The target was L-threonylcarbamoyladenylate synthase from Actinomycetota.

Target sequence: MSPAEAAALGACVAAGGVAVFPADTVYGLACDPDDADAIAKLYALKGRAPDKPSATMYFDLESVPAAGERTDAVVRRLLPGGVTLILPGGLGVRVPFLAPVGRPIMQSSANFSGGPDARRLDDVPQAIRDAADLVIDGGELPGTPSTVIDLRTYEDDGQWVILREGAVPAGLVRSLIS

Starting minibinder sequence: MRSREEREEEIFERAKEIIRELEDYVTPEYDPESNRIIISLRDTPVKLYIRPEQVEAVLYGLAEVLV

This is the structural model for those sequences.
């Protein structure tokens, strides 16, 4: 995602829109994480239950909410990268290798809930492309979603779990946390 | 405080000016079947498909980076 694409995405999100965009791994849906109407639209497009959390994508590490000294040390070893970290309270966070959007965005995969990941814009369901306020065609992506790591209790007990092996192999995750 | 109508008129006139400033960087077109403005970034394969109500915001964002 280029600086021009990031600027278009940021402007759309700031204006209350929902966008389809080329993330680092797969095509994503984005909106303002503080805009309840935009969030509801995004969840409706996916057929997603409103109580299921989505990740927040940050564009600098200092913007990620503090989660404790022990947990924050691990966050700095894993991010930026192709991982989603579940922090205390259940917040999913990402810091990708992308041009900065200039604000946090709520991000989900650009598919119906439970559907296949999109590596090209044509893989994104037509109903989603039609309903989005902005659609960015950034070409072909790697197509492997983020690795999901549960750090919710890590500050207290040092426990962590890989919930999904994706863009970052489990062996590398174990190496970086150790 | 400016009225909503005055603010919208200023935004509309700004959009016309922004499109002219972007002519070296983008190629705009309108697709009547989808009712979207399509912005092709010159010298790239990147295309933006934008609902009319979002076009001004997106054009402002592009101008701040490209111009």
């Amino acid at each position: 995602m280029s600086p021009a694409e990031a600027a278009a995405l940021g402007a759309c999100v700031a204006a209350g829109g929902v966008a389809v965009f080329p993330a680092d791994t797969v095509y994503g849906l984005a909106c303002d994480p503080d805009d309840a109407d935009a969030i509801a639209k995004l969840y409706a497009l996916k057929g997603r239950a409103p109580d299921k959390p989505s990740a927040t994508m940050y564009f600098d590490l200092e913007s990620v909410p503090a989660a404790g000294e022990r947990t924050d040390a691990v966050v700095r070893r894993l991010l930026p990268g192709g991982v989603t970290l579940i922090l205390p309270g259940g917040l999913g966070v990402r810091v990708p290798f992308l041009a900065p959007v200039g604000r946090p965005i709520m991000q989900s995969s650009a598919n119906f809930s439970g559907g296949p990941d999109a590596r090209r814009l044509d893989d994104v369901p037509q109903a989603i492309r039609d309903a989005a306020d902005l659609v960015i065609d950034g070409g072909e992506l790697p197509g492997t979603p983020s690795t999901v790591i549960d750090l919710r209790t890590y500050e207290d007990d040092g426990q962590w779990v890989i919930l999904r092996e994706g863009a970052v192999p489990a062996g590398l995750v174990r190496s970086l946390i150790s | 405080m400016r009225s909503r109508e005055e603010r919208e008129e200023e935004i509309f006139e700004r959009a016309k000016e922004i499109i002219r400033e972007l002519e070296d960087y983008v190629t705009p077109e309108y697709d009547p079947e989808s009712n979207r403005i399509i912005i092709s970034l010159r010298d790239t394969p990147v295309k933006l498909y934008i609902r009319p109500e979002q076009v001004e915001a997106v054009l402002y964002g592009l101008a701040e980076v490209l111009v």

All structures described here were modeled, and all binding outcomes were predicted from those models rather than measured.

## Mutant 1: position 46

The predicted effect of changing V to T at binder position 46 was neutral. In this loop, valine rested against target E5. Threonine, similar in shape, kept that contact and added a hydrogen bond to E5, which perhaps only replaced bonds to water. The starting design was kept.

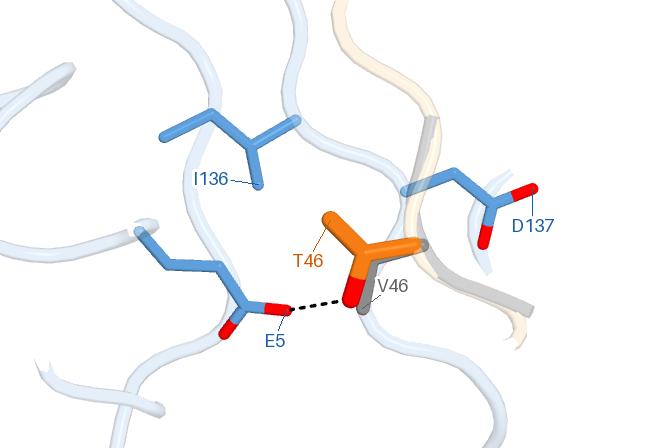
V to T at position 46, with the old side chain gray, the new one orange, and target E5, I136 and D137 blue. Only one of the repeated predictions is pictured each time, with dashes for its possible hydrogen bonds; the description keeps to bonds found in a majority of the models.

## Mutant 2: position 54

The binder bearing Q to V at position 54 was predicted to engage the target more tightly than the starting design. Both loop residues touched target C12 and D133, but binder V58 now reached C12 too. A compact nonpolar side chain probably suited the cysteine's surroundings, even though binder E53 came close to the similarly charged target D133. This mutant became the best design so far.

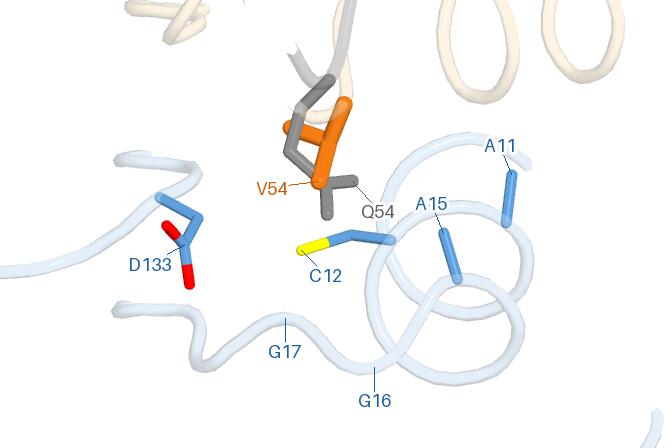
Q to V at position 54, near target C12, A15 and D133.

## Mutant 3: positions 48, 51 and 58

With L to Y at position 48, R to N at 51 and V to A at 58, predicted affinity fell far below that of the best design so far. Previously, binder L48 had touched target I136, R51 the target loop around D133, and V58 target A8 and C12. No reliable complex emerged, and the loss could not be assigned to any one change.

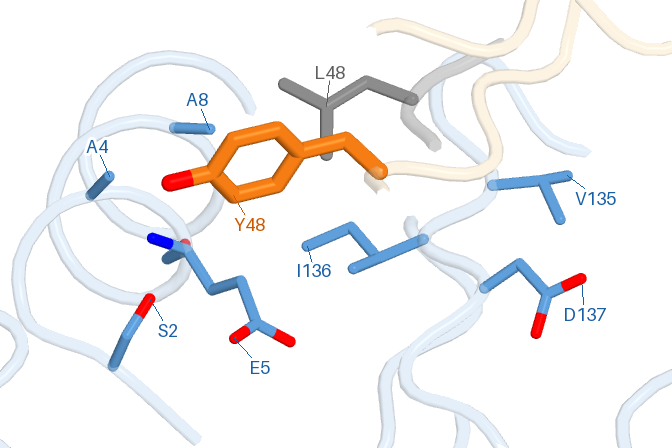
L to Y at position 48, overlaid on the earlier pose near target E5, A8 and I136.

## Mutant 4: positions 47, 50 and 57

The computed effect of K to L at position 47, I to K at 50 and A to P at 57 was severely detrimental. In the binder's third strand, K47 had paired backbones with target D137, and I50 had grazed target D133 and L134. Binder A57, in the second helix, had touched target A11. The mutant's placement was uncertain; a helix-breaking proline or a buried lysine may have disturbed its fold.

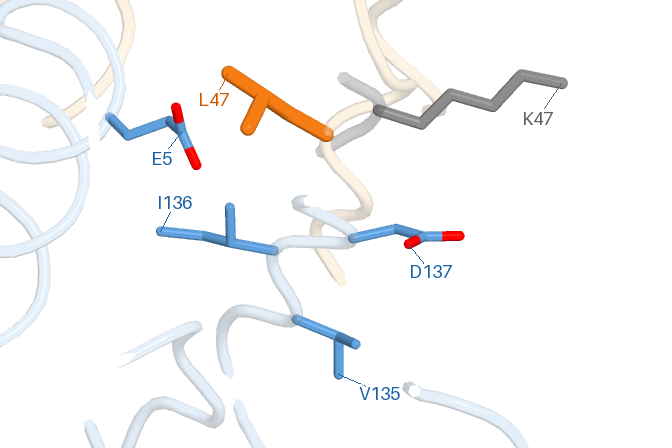
K to L at position 47, overlaid on the earlier pose near target V135 and D137.

## Mutant 5: position 46

The binder carrying V to K at position 46 was expected to bind less tightly than the best design so far. Lysine might seem a natural partner for target E5 and D137, yet it only brushed them. Binder L48 also shifted from target I136 to L134, and binder V54 lost target C12. Short, branched valine or threonine apparently fitted better.

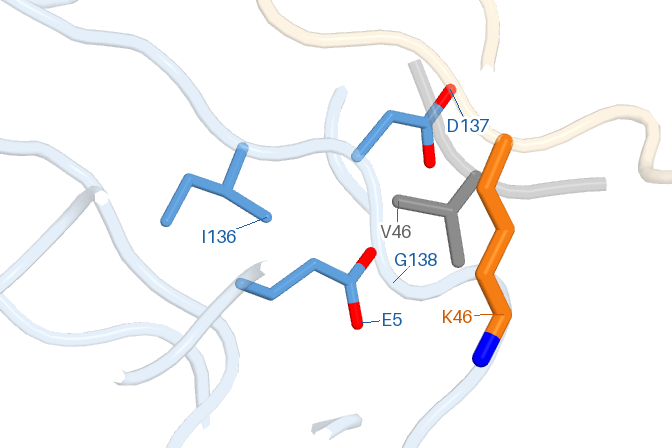
V to K at position 46, beside target E5 and D137.

## Mutant 6: positions 47, 48 and 49

After K to Y at position 47, L to T at 48 and Y to V at 49, modeled affinity dropped sharply. This binder strand had lain along target V135 to D137, joined by backbone hydrogen bonds and side-chain packing. The mutant found no convincing fit, suggesting that backbone pairing needed suitable side chains around it.

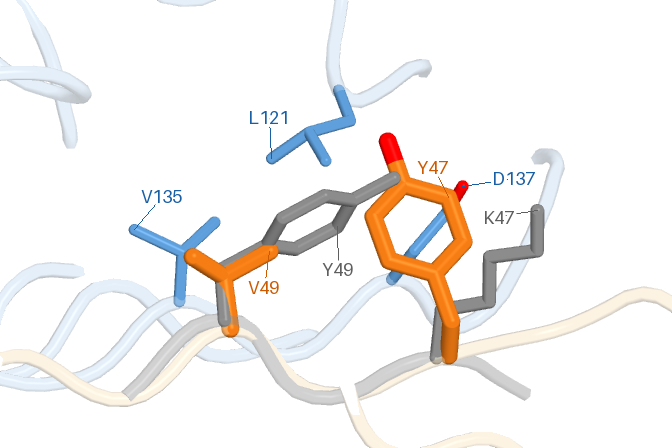
K to Y at position 47 and Y to V at 49, with target L121, V135 and D137.

## Mutant 7: position 65

Changing V to H at position 65 had a neutral effect on predicted binding. From the binder's second helix, histidine kept valine's contacts with target P3 and A7 and added A4, while binder L66 lost A4. Contacts seemed merely redistributed, and valine stayed.

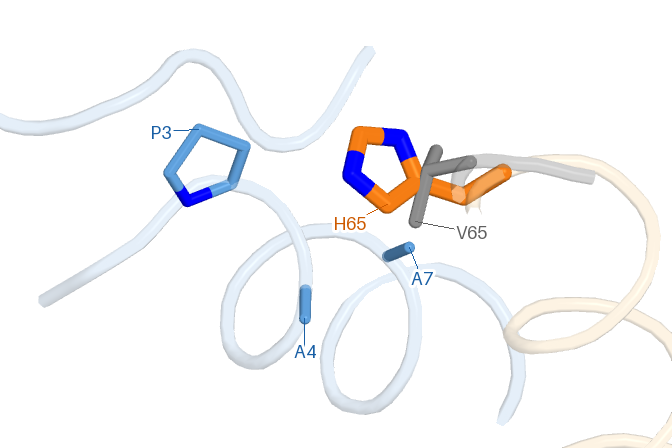
V to H at position 65, facing target P3, A4 and A7.

## Mutant 8: position 48

The binder with L to M at position 48 was predicted to bind about as tightly as the best design so far. Methionine preserved the contact with target I136 and extended to E5 and A8. Remaining nonpolar apparently mattered more than reaching farther. Leucine was kept.

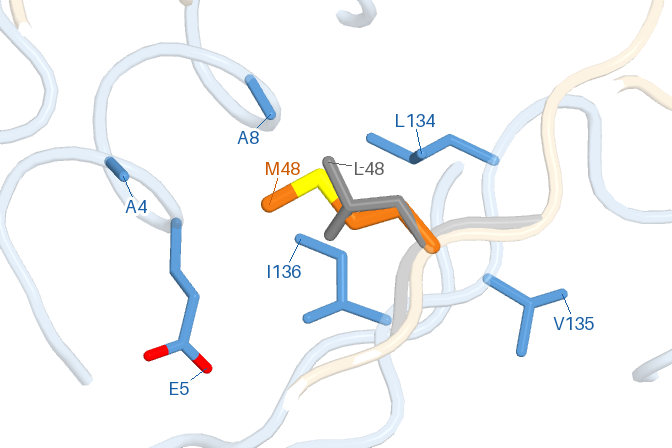
L to M at position 48, among target E5, A8 and I136.

## Mutant 9: position 48

For L to E at position 48, computed affinity was greatly diminished. Leucine had nestled against target I136, whereas this mutant could not be placed reliably. Given that methionine was tolerated, the likely problem was stripping water from a charged group in a nonpolar site.

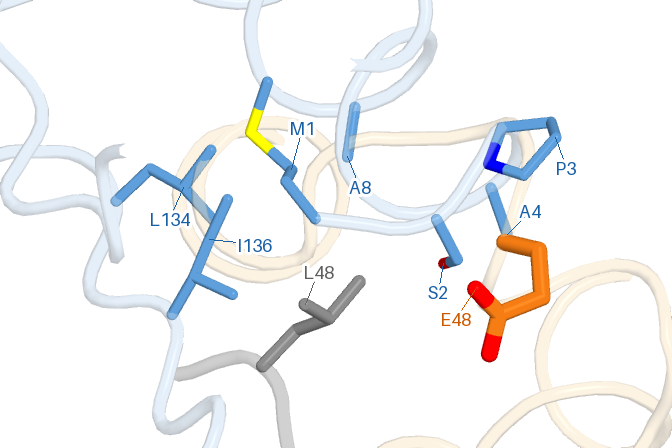
L to E at position 48, overlaid on the earlier pose near target A8, L134 and I136.

## Mutant 10: position 51

The modeled effect of R to A at position 51 was neutral. Alanine gave up arginine's hydrogen bond to the target D130 backbone and its contact with A131, but still touched target D133 and bonded to it backbone to backbone. The long side chain in this binder loop therefore seemed dispensable, though the change was not adopted.

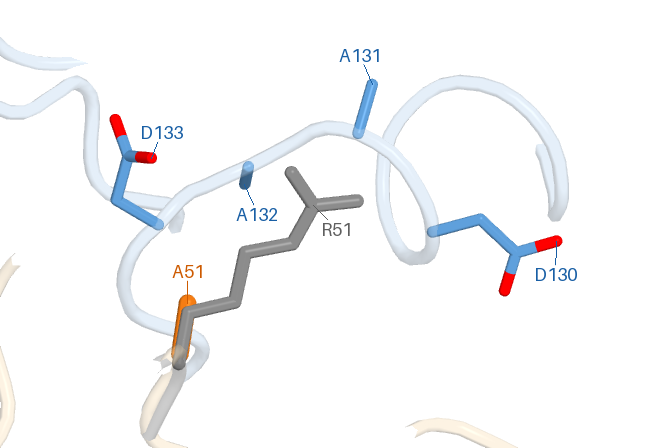
R to A at position 51, beside target D130 to D133.

## Mutant 11: positions 36, 45 and 62

The binder bearing R to Y at position 36, P to A at 45 and L to T at 62 was predicted to bind far less tightly. From the binder's second strand, R36 had hydrogen-bonded to the backbone of target R129, D130 and A132. Binder P45 had skimmed target D137, and binder L62 had met target A4. With no trustworthy complex, the three contributions remained unresolved.

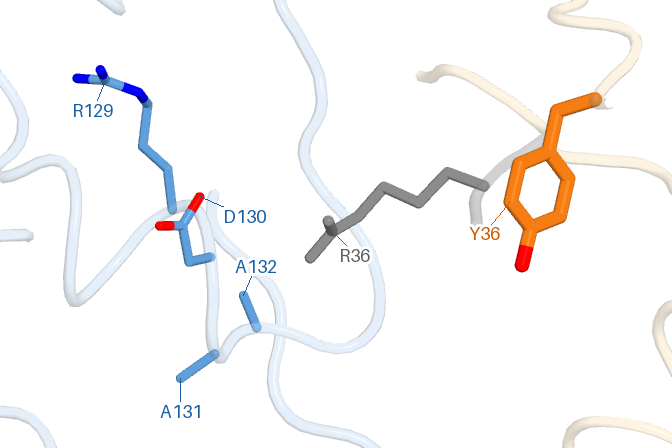
R to Y at position 36, overlaid on the earlier pose near target R129 to A132.

## Mutant 12: position 62

With L to E at position 62 alone, expected affinity fell steeply. Leucine, on the binder's second helix, had covered target A4, whose methyl group offers nothing to balance a charge. That mismatch may explain why no dependable binding arrangement appeared.

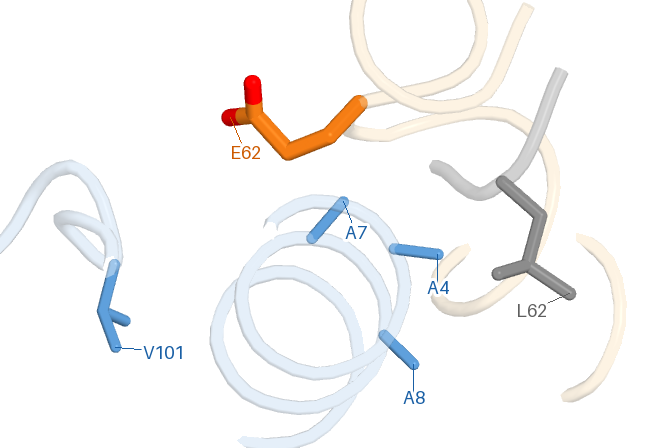
L to E at position 62, overlaid on the earlier pose near target A4, A7 and A8.

## Mutant 13: positions 36, 49 and 62

The predicted effect of R to E at position 36, Y to N at 49 and L to V at 62 was strongly detrimental. The mutant's placement was unreliable, and each change was a plausible cause. Glutamate could not donate arginine's hydrogen bonds to the target backbone, while asparagine and valine offered less surface to target V135 and A4, respectively.

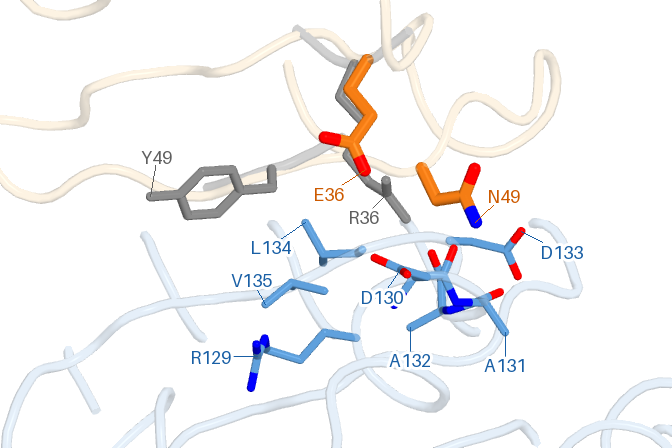
Y to N at position 49 and R to E at 36, overlaid on the earlier pose near target R129 to V135.

## Mutant 14: position 58

The binder carrying V to E at position 58 was computed to hold the target much less tightly. Glutamate kept valine's contacts with target A8 and C12, reached L134 and hydrogen-bonded to the C12 backbone. Binder R51 even gained a salt bridge to target D133, although binder R36 lost its bond to target R129. The cost of burying a charge probably outweighed the added contacts.

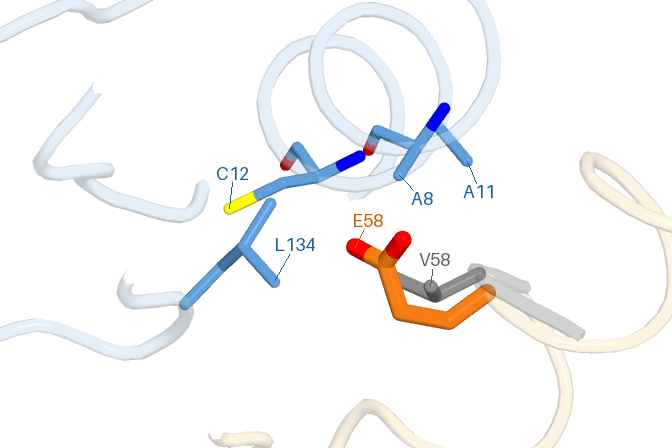
V to E at position 58, against target A8, C12 and L134.

## Mutant 15: position 49

With Y to W at position 49, predicted affinity was retained. Tryptophan maintained the backbone pairing and packing with target V135 and spread onto L121 and D137. The wider coverage brought no evident benefit, so tyrosine stayed.

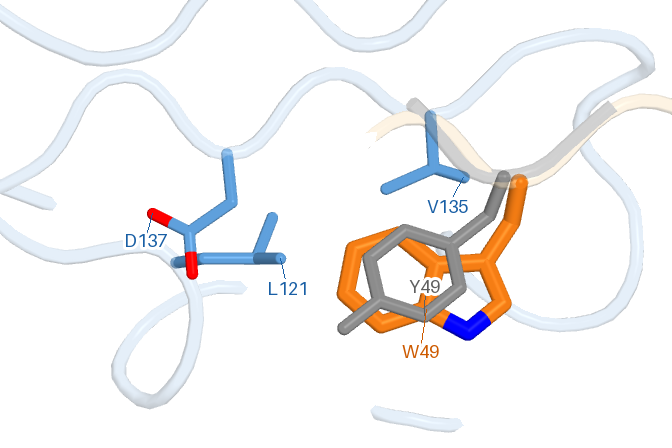
Y to W at position 49, with target L121, V135 and D137.

## Mutant 16: positions 22, 28 and 51

The predicted effect of L to I at position 22, P to A at 28 and R to K at 51 was favorable. Like arginine, lysine bonded to the target D130 backbone and preserved the pairing with D133. It also hydrogen-bonded to the target A131 backbone and touched A132, while binder L66 lost target A4.

Positions 22 and 28, in the binder's first helix and first strand, made no consistent target contact but could have influenced the fold, so lysine alone could not be credited. All three changes joined V54 in the best design so far.

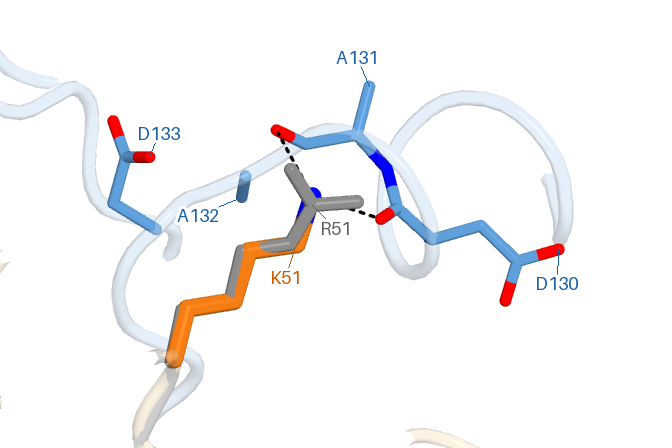
R to K at position 51, beside target D130 to D133.

## Mutant 17: position 49

The binder bearing Y to M at position 49 was expected to bind about as tightly as the best design so far. Methionine preserved both the backbone bond and the packing with target V135, suggesting that an aromatic ring was unnecessary. The change was not carried forward.

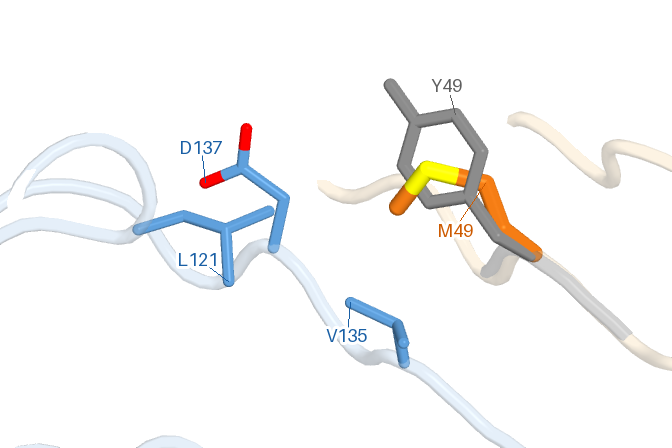
Y to M at position 49, with target L121, V135 and D137.

## What the predictions favored

The best design overall was mutant 16, combining L to I at position 22, P to A at 28, R to K at 51 and Q to V at 54. Its interface was modeled with confidence, and its predicted binding was far better than the starting design's.

Final sequence: MRSREEREEEIFERAKEIIREIEDYVTAEYDPESNRIIISLRDTPVKLYIKPEVVEAVLYGLAEVLV

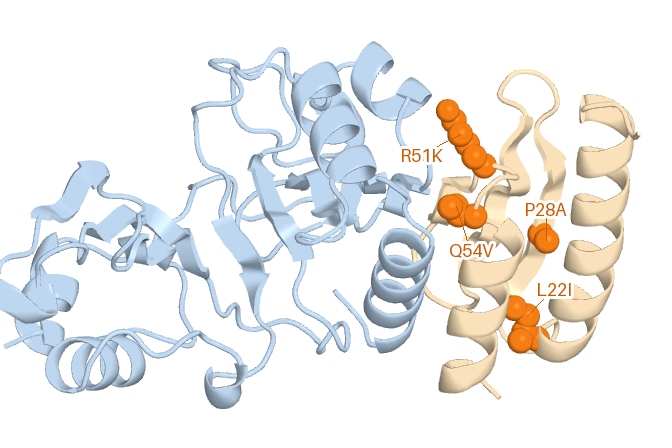
The final complex, with the target pale blue, the binder pale orange and side chains differing from the start as orange spheres.

The predictions favored a binder strand at positions 47 to 49 paired with target V135 to D137, with leucine or methionine at 48 and a sizeable, largely nonpolar side chain at 49. Against the target helix spanning A4 to C12, they favored a short, branched residue at binder position 46 and nonpolar V54, V58 and L62, while position 65 accepted valine or histidine. Binder R36 and K51 supplied hydrogen bonds to the target backbone from R129 to D133, although R36 was never changed alone and position 51 tolerated alanine.

The models argued against lysine at binder position 46 and, most strongly, against glutamate at 48, 58 or 62. Extra contacts alone did not ensure better predicted binding; matching the side chain to the surface it covered appeared to matter more.